Biochemist: The target is a bacterial DUF306 domain-containing protein.

Target sequence: MSKIDRRSALTFGLAAASAAMIEPAAAQTTGYKDTTPWPGVVVREYDGETPSLIPGFKTVSMRDIIMQPGSKTMGPPMMNAMVCHITEGELRLEQDEKTFTGKKNFVWTCNKDTKEQAFNDGNVVAIMRITDLKA

Starting minibinder sequence: SRRAQRKVVRALEAVVEKAGDEPSVQNAARFLLEFARALPGLNPDEIAMFKYDTKRMAKNLGDSAFYDEIMRALQ

Modelled complex:
Amino acid sequence: MSKIDRRSALTFGLAAASAAMIEPAAAQTTGYKDTTPWPGVVVREYDGETPSLIPGFKTVSMRDIIMQPGSKTMGPPMMNAMVCHITEGELRLEQDEKTFTGKKNFVWTCNKDTKEQAFNDGNVVAIMRITDLKA
Amino acid sequence: SRRAQRKVVRALEAVVEKAGDEPSVQNAARFLLEFARALPGLNPDEIAMFKYDTKRMAKNLGDSAFYDEIMRALQ
């Protein structure tokens, strides 16, 4: 959000600074859509799939996997590469034939054909941020 | 219904055939086919997962025609 014209924000809310006047309606400021593909798990898909400067990949996009205590994910083998990051809580990952756990700020990757299931065995919400890299 | 199940299965089988040079798409579609073949017995949570994963496949392929067909059949 632009930081232009703070005085107008005090008087009539976020005022019509030059940059702020260009921003469209509230739906564009939310910038994501939520779905619930598994009990207790919200997938937040951020709007925007952008071109990649990384060789081998054409686009990047991002989603958050928001997991309530006791919830788990499930899905097919993956169709694209991913960089995964725990931004809140802790998760147990079963990736192919390996099991590992991660705390906040743990980072790992997945690729095409990776099978992975995440489990929130804890008592607080856990969030896994996924950057999707598509060839 | 059995007609709906056949439509969903046929749509996913077509994805597998068209993805002959892309094993990851074939494998993902085969995973979804197991759910499609069990469709009359799926509970609401399994249907929600199936819909989500089918949509993700459509996004990966850049083609939503089979996803739209499946969603119409599941109504």

Structural biologist: The structures and binding effects here may be plausible, but all are computed predictions, not measurements.

Biochemist: The first design changes the binder by R56→T and K59→A. What happens?

Structural biologist: Both residues, on helix 3, form salt bridges with target E45, and R56 also pairs with target D132 and lies against R63. The design is predicted to be strongly deleterious. No reliable binding pose emerges, plausibly because that acidic patch loses both positive partners at once.

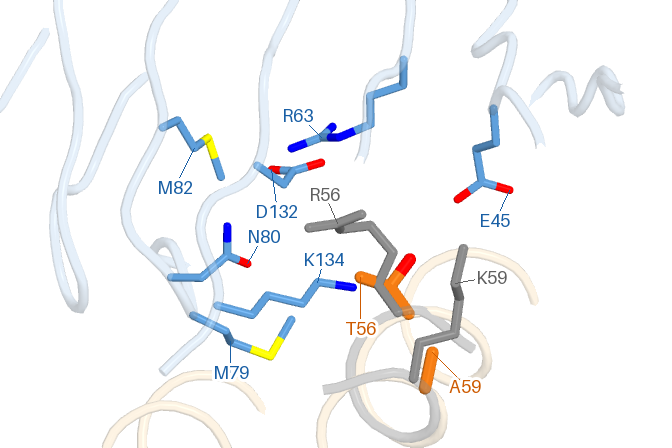
R56→T and K59→A near target E45, R63 and D132, with old side chains gray, new ones orange and target residues blue. In every panel, a dashed line is a polar contact in that particular model; the discussion ignores those that don't recur across predictions.

Biochemist: What about P23→R with Y52→L?

Structural biologist: P23, on helix 2, grazes target D113. Y52, on helix 3, rests against target P37, W38 and V43 and hydrogen-bonds to R63. A large deleterious effect is predicted, and the binder's placement becomes uncertain. Leucine lacks tyrosine's ring and hydroxyl, which may matter, though the new arginine could contribute.

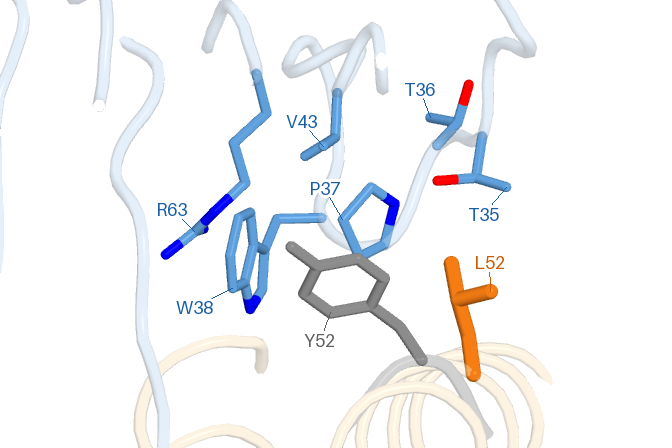
Y52→L laid onto the reference pose, near target P37, W38, V43 and R63.

Biochemist: And Y52→F with K59→R?

Structural biologist: These alter the partners of target R63 and E45, respectively. This too is predicted to be strongly deleterious, with no dependable pose. Ring and charge both survive, so the missing hydroxyl is a suspect, but its effect isn't isolated.

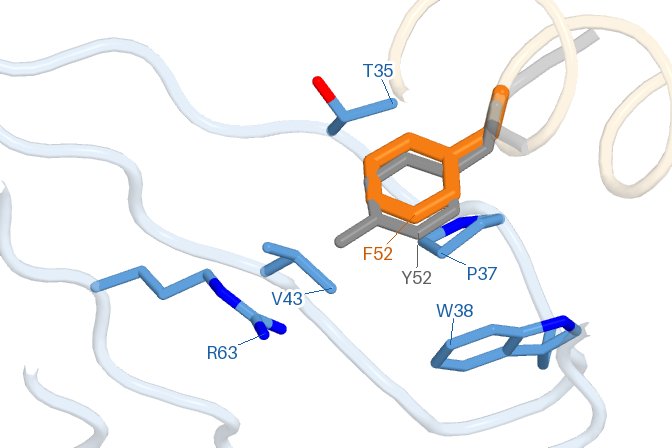
Y52→F beside target P37, W38, V43 and R63.

Biochemist: How do D53→E and T54→L fare?

Structural biologist: On helix 3, D53 touches target P76, while T54 has no consistent contact. The pair is predicted to be beneficial and becomes the reference, the design we build on and compare against. E53 still meets P76, and L54 stays off the target. Binder R56 gains a hydrogen bond to target N80, while binder M49 leaves target M74. Both new residues favor helices more than the old ones, so they may steady helix 3.

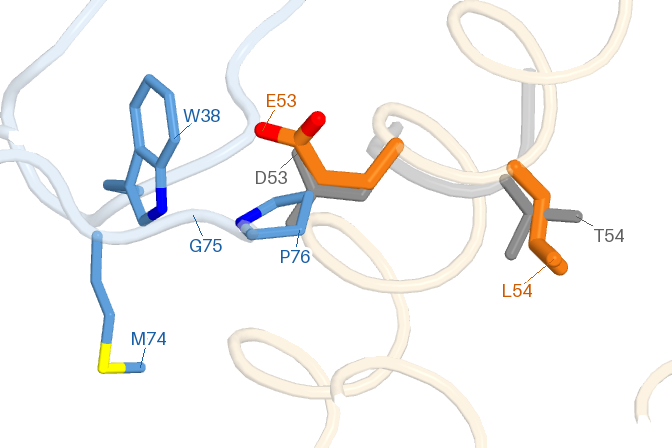
D53→E and T54→L with target W38, M74, G75 and P76.

Biochemist: What do N27→M and F31→G do on helix 2?

Structural biologist: N27 touches target P77 and hydrogen-bonds to D113, and F31 covers target G75, P76 and P77. The prediction is strongly deleterious, without a trustworthy pose. Methionine can't replace that hydrogen bond, and glycine removes a side chain and may loosen the helix; either could be responsible.

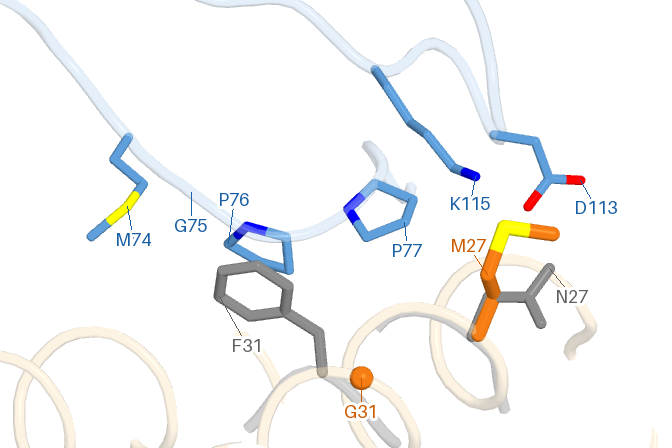
N27→M and F31→G laid onto the reference pose, near target G75, P76, P77 and D113.

Biochemist: Suppose A28→F comes with N60→Q.

Structural biologist: A28, on helix 2, sits against target P76 and M79. N60, on helix 3, touches target M79 and hydrogen-bonds to N80. Together the changes are predicted to be highly deleterious. No convincing complex forms, perhaps because a ring is too bulky for the space alanine occupies.

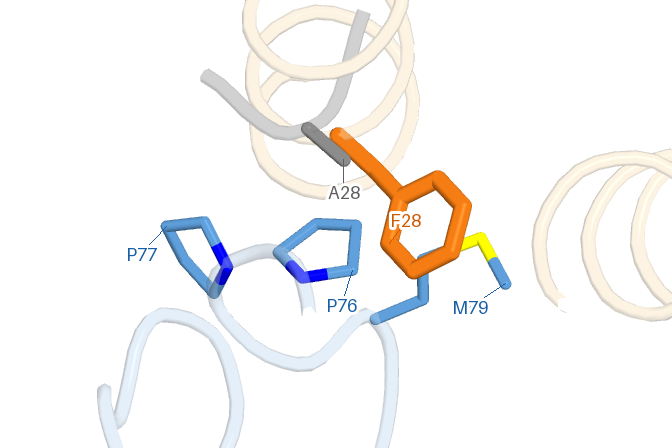
A28→F beside target P76, P77 and M79.

Biochemist: What comes of E53→F and K59→N?

Structural biologist: E53 touches only target P76, and K59 pairs with target E45. This design is predicted to be beneficial and is the new reference. F53 spreads across target W38, G75 and P76, while N59 just brushes target K134. Binder M49 regains target M74, and binder R56 loses its bond to target N80. An aromatic ring probably suits this nonpolar patch better than a carboxylate, and the salt bridge from position 59 appears dispensable here.

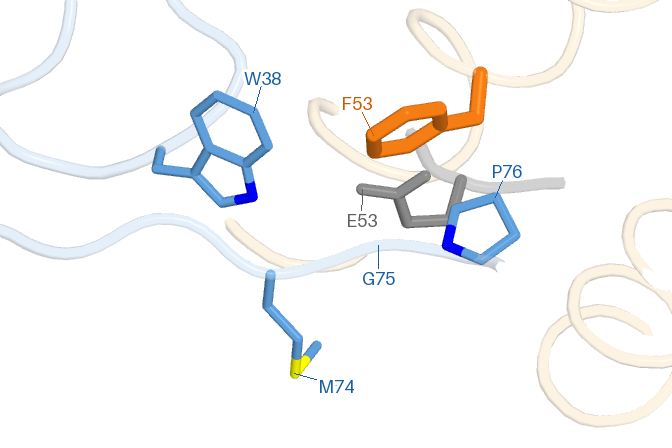
E53→F among target W38, M74, G75 and P76.

Biochemist: And F31→E with M49→F?

Structural biologist: F31 now lies on target G75 and P76. M49, on helix 3, touches target W38 and M74 and makes a backbone hydrogen bond with P37. The predicted effect is beneficial, so both changes join the reference. E31 meets target P77 and forms a salt bridge with K115; F49 keeps W38 and M74 without the backbone bond. Elsewhere, binder K55 pairs with target E45, binder N59 hydrogen-bonds to target E49, and binder N60 reaches target K134. The added polar contacts may explain the gain, but neither change can take sole credit.

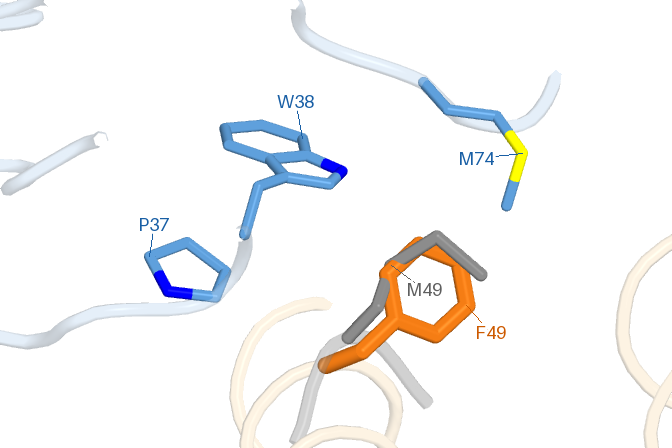
M49→F next to target P37, W38 and M74.

Biochemist: How about L32→F and F35→G?

Structural biologist: These helix 2 residues touch target P76 and M74, respectively. Replacing them is predicted to be strongly deleterious. F32 still meets P76, but G35 has no lasting contact and the binder shifts. Binder E31 loses target K115, although binder E22 and N60 pick up target K112 and N80. Lost packing and a more flexible helix are plausible causes.

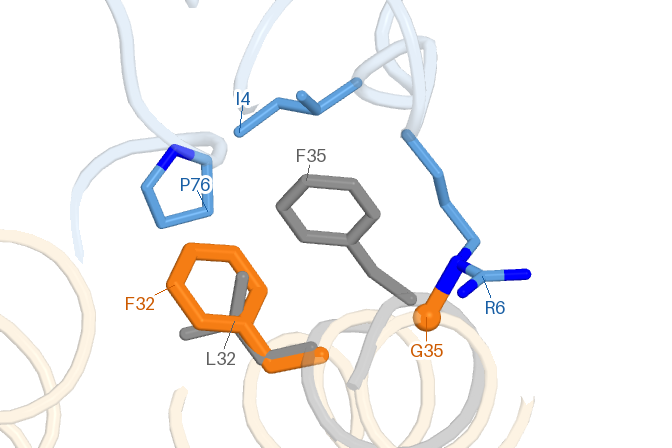
L32→F and F35→G, with the old binder laid onto the new pose, near target I4, R6 and P76.

Biochemist: What follows from Y52→E and R56→E?

Structural biologist: Y52 contacts target P37, V43 and R63, and R56 bridges target E45 and D132. The outcome is predicted to be severely deleterious, leaving no reliable pose. The aromatic packing is removed, and glutamate at 56 would probably repel the acids that arginine attracts.

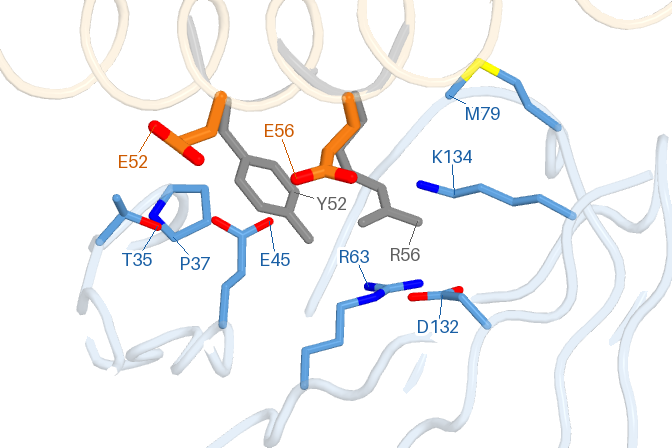
Y52→E and R56→E laid onto the reference pose, near target P37, E45, R63 and D132.

Biochemist: And A48→G with F53→I?

Structural biologist: A48, on helix 3, skims target T36 and P37, while F53 spans target W38, G75 and P76. A strongly deleterious result is predicted. G48 makes no stable contact, I53 keeps only P76, and binder E31 loses target K115. Isoleucine seems unable to cover the ring's footprint, and glycine may weaken the helix.

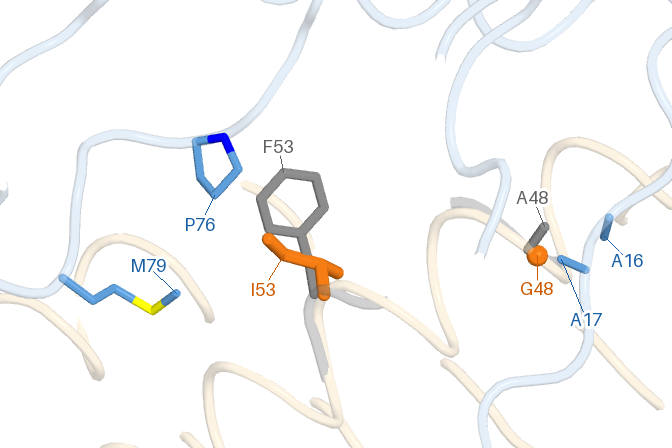
F53→I and A48→G, with the old binder laid onto the new pose, near target A16, A17, P76 and M79.

Biochemist: What about E17→A and E31→D?

Structural biologist: E17, on helix 1, has no regular target contact; E31 meets target P77 and K115. This design is predicted to be neutral, so the reference stays. D31 touches target P76 and P77 and pairs with target R6 instead, while binder F35 and F49 lose target M74. One salt bridge may be standing in for another.

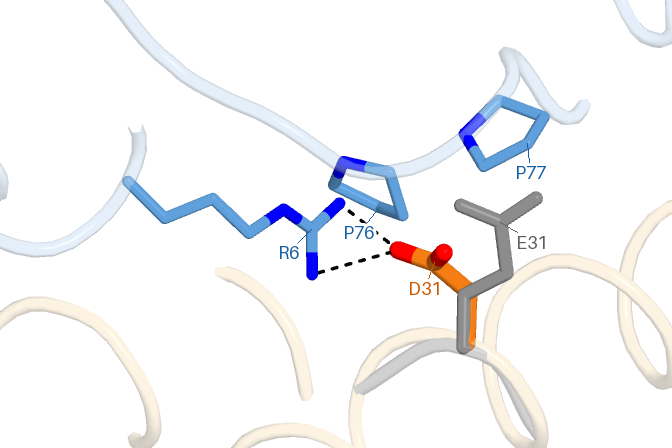
E31→D, with the old binder laid onto the new pose, near target R6, P76 and P77.

Biochemist: How does E22→A with Y52→R compare?

Structural biologist: E22, in a loop, only grazes target K112. Y52 lies on target P37 and V43 and bonds to R63. The pair is predicted to be highly deleterious, with no credible placement. Arginine would put a positive charge beside R63 and remove the ring, making it the likelier cause.

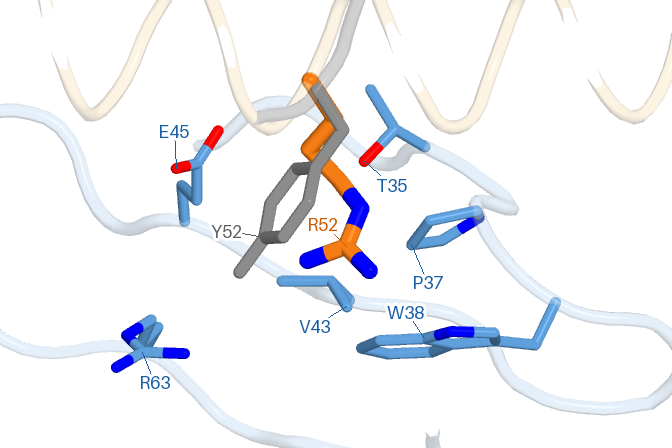
Y52→R laid onto the reference pose, near target P37, V43, E45 and R63.

Biochemist: And E31→Y with F53→D?

Structural biologist: E31 contacts target P77 and K115, and F53 covers target W38, G75 and P76. The prediction is strongly deleterious. Y31 rests on P76 and P77 without a salt bridge, and D53 retains only P76. Gains elsewhere, including a hydrogen bond from binder N27 to target D113, apparently can't offset the lost charge pair and nonpolar coverage.

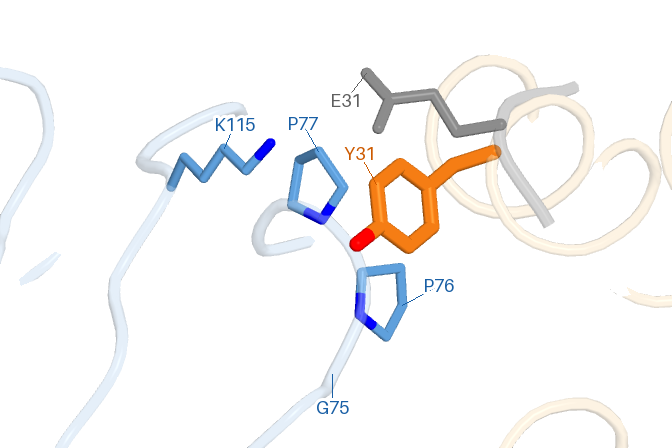
E31→Y beside target G75, P76, P77 and K115.

Biochemist: What happens with N27→S and A28→V?

Structural biologist: N27 has no persistent contact in this reference, and A28 nestles against target P76 and M79. The design is predicted to be deleterious. S27 stays off the target and V28 adds target P77, but the pose moves: binder E31, L32 and F35 lose target K115, P76 and M74, respectively. Even valine's modest bulk may push helix 2 out of position.

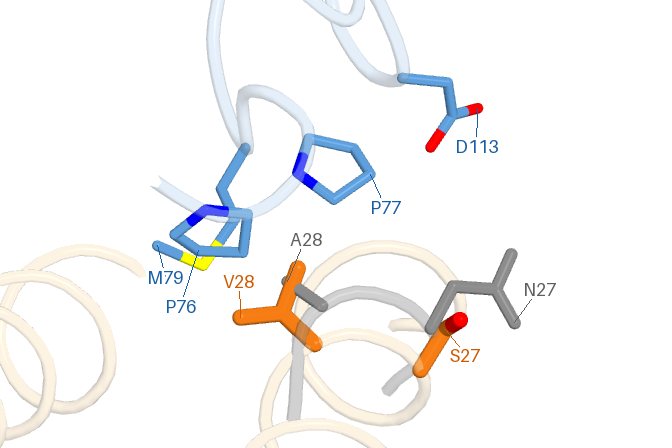
A28→V and N27→S with target P76, P77, M79 and D113.

Biochemist: How about F49→L and F53→W?

Structural biologist: Both phenylalanines touch target W38, with F49 also on target M74 and F53 on target G75 and P76. A large deleterious effect is predicted. Yet L49 keeps its partners, and W53 adds target M79 and a hydrogen bond to the M74 backbone. Only binder F35's contact with M74 disappears, so the contacts don't readily explain the result.

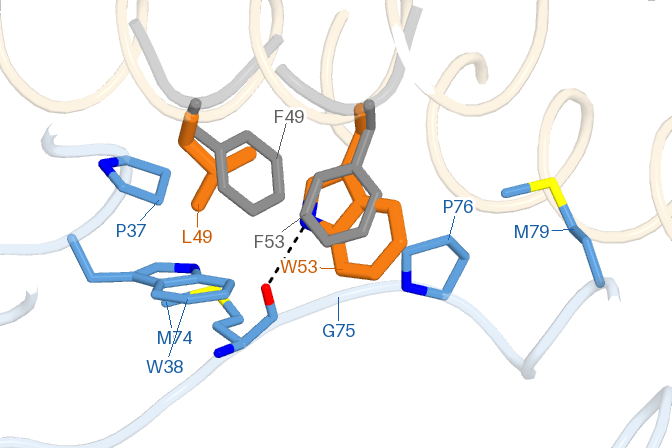
F53→W and F49→L among target W38, M74, G75, P76 and M79.

Biochemist: And D45→N with F53→E?

Structural biologist: D45, on helix 3, lightly touches target P37 and P39; F53 sits on target W38, G75 and P76. This is predicted to be strongly deleterious. N45 settles against P39, but E53 holds only P76, and binder S24 loses its hydrogen bond to target D113, among other rearrangements. Trading the ring for a charge on that nonpolar patch is the likelier cause.

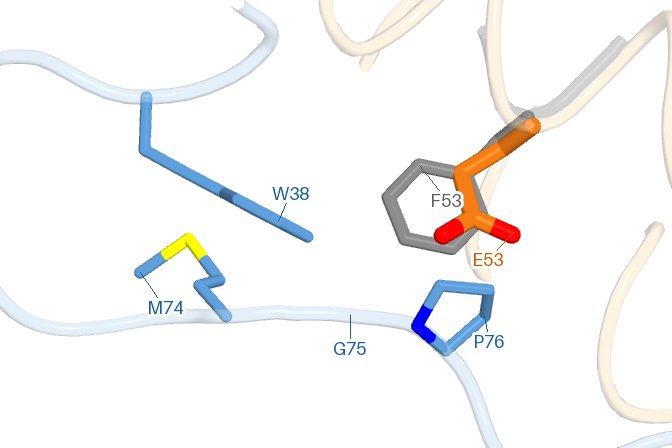
F53→E near target W38, M74, G75 and P76.

Biochemist: Which design comes out best overall?

Structural biologist: The reference carrying F31→E, M49→F, D53→F, T54→L and K59→N. Together these are predicted to be strongly beneficial relative to the start, with a confidently modelled interface.

Final sequence: SRRAQRKVVRALEAVVEKAGDEPSVQNAARELLEFARALPGLNPDEIAFFKYFLKRMANNLGDSAFYDEIMRALQ

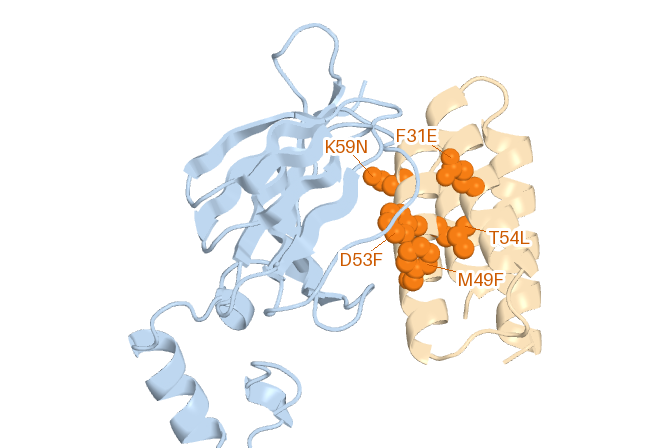
The whole final complex, with the target pale blue, the binder pale orange and side chains that differ from the start as orange spheres.

Biochemist: So what does this target want from a binder?

Structural biologist: The predictions favor a nonpolar face on helices 2 and 3, bordered by matching charges. Since the changes come in pairs, preferences at single positions are inferences. Phenylalanine at binder 53 covers target W38, G75 and P76, supported by binder F49 and F35 around target M74. Binder V25, M57 and a small A28 meet target M79, and binder L32 meets target P76. Tyrosine at 52 offers both a ring for target P37 and V43 and a hydroxyl for R63.

Around that face, they favor binder R56 against target E45 and D132, binder K55 against E45, and an acid at 31 within reach of a basic target residue. Binder S24 and N59 add hydrogen bonds to target D113 and E49. The predictions disfavor replacing Y52 or R56, enlarging A28, putting glycine into the contact helices, or exchanging F53 for an acid, isoleucine or tryptophan, even when the larger ring makes more contacts.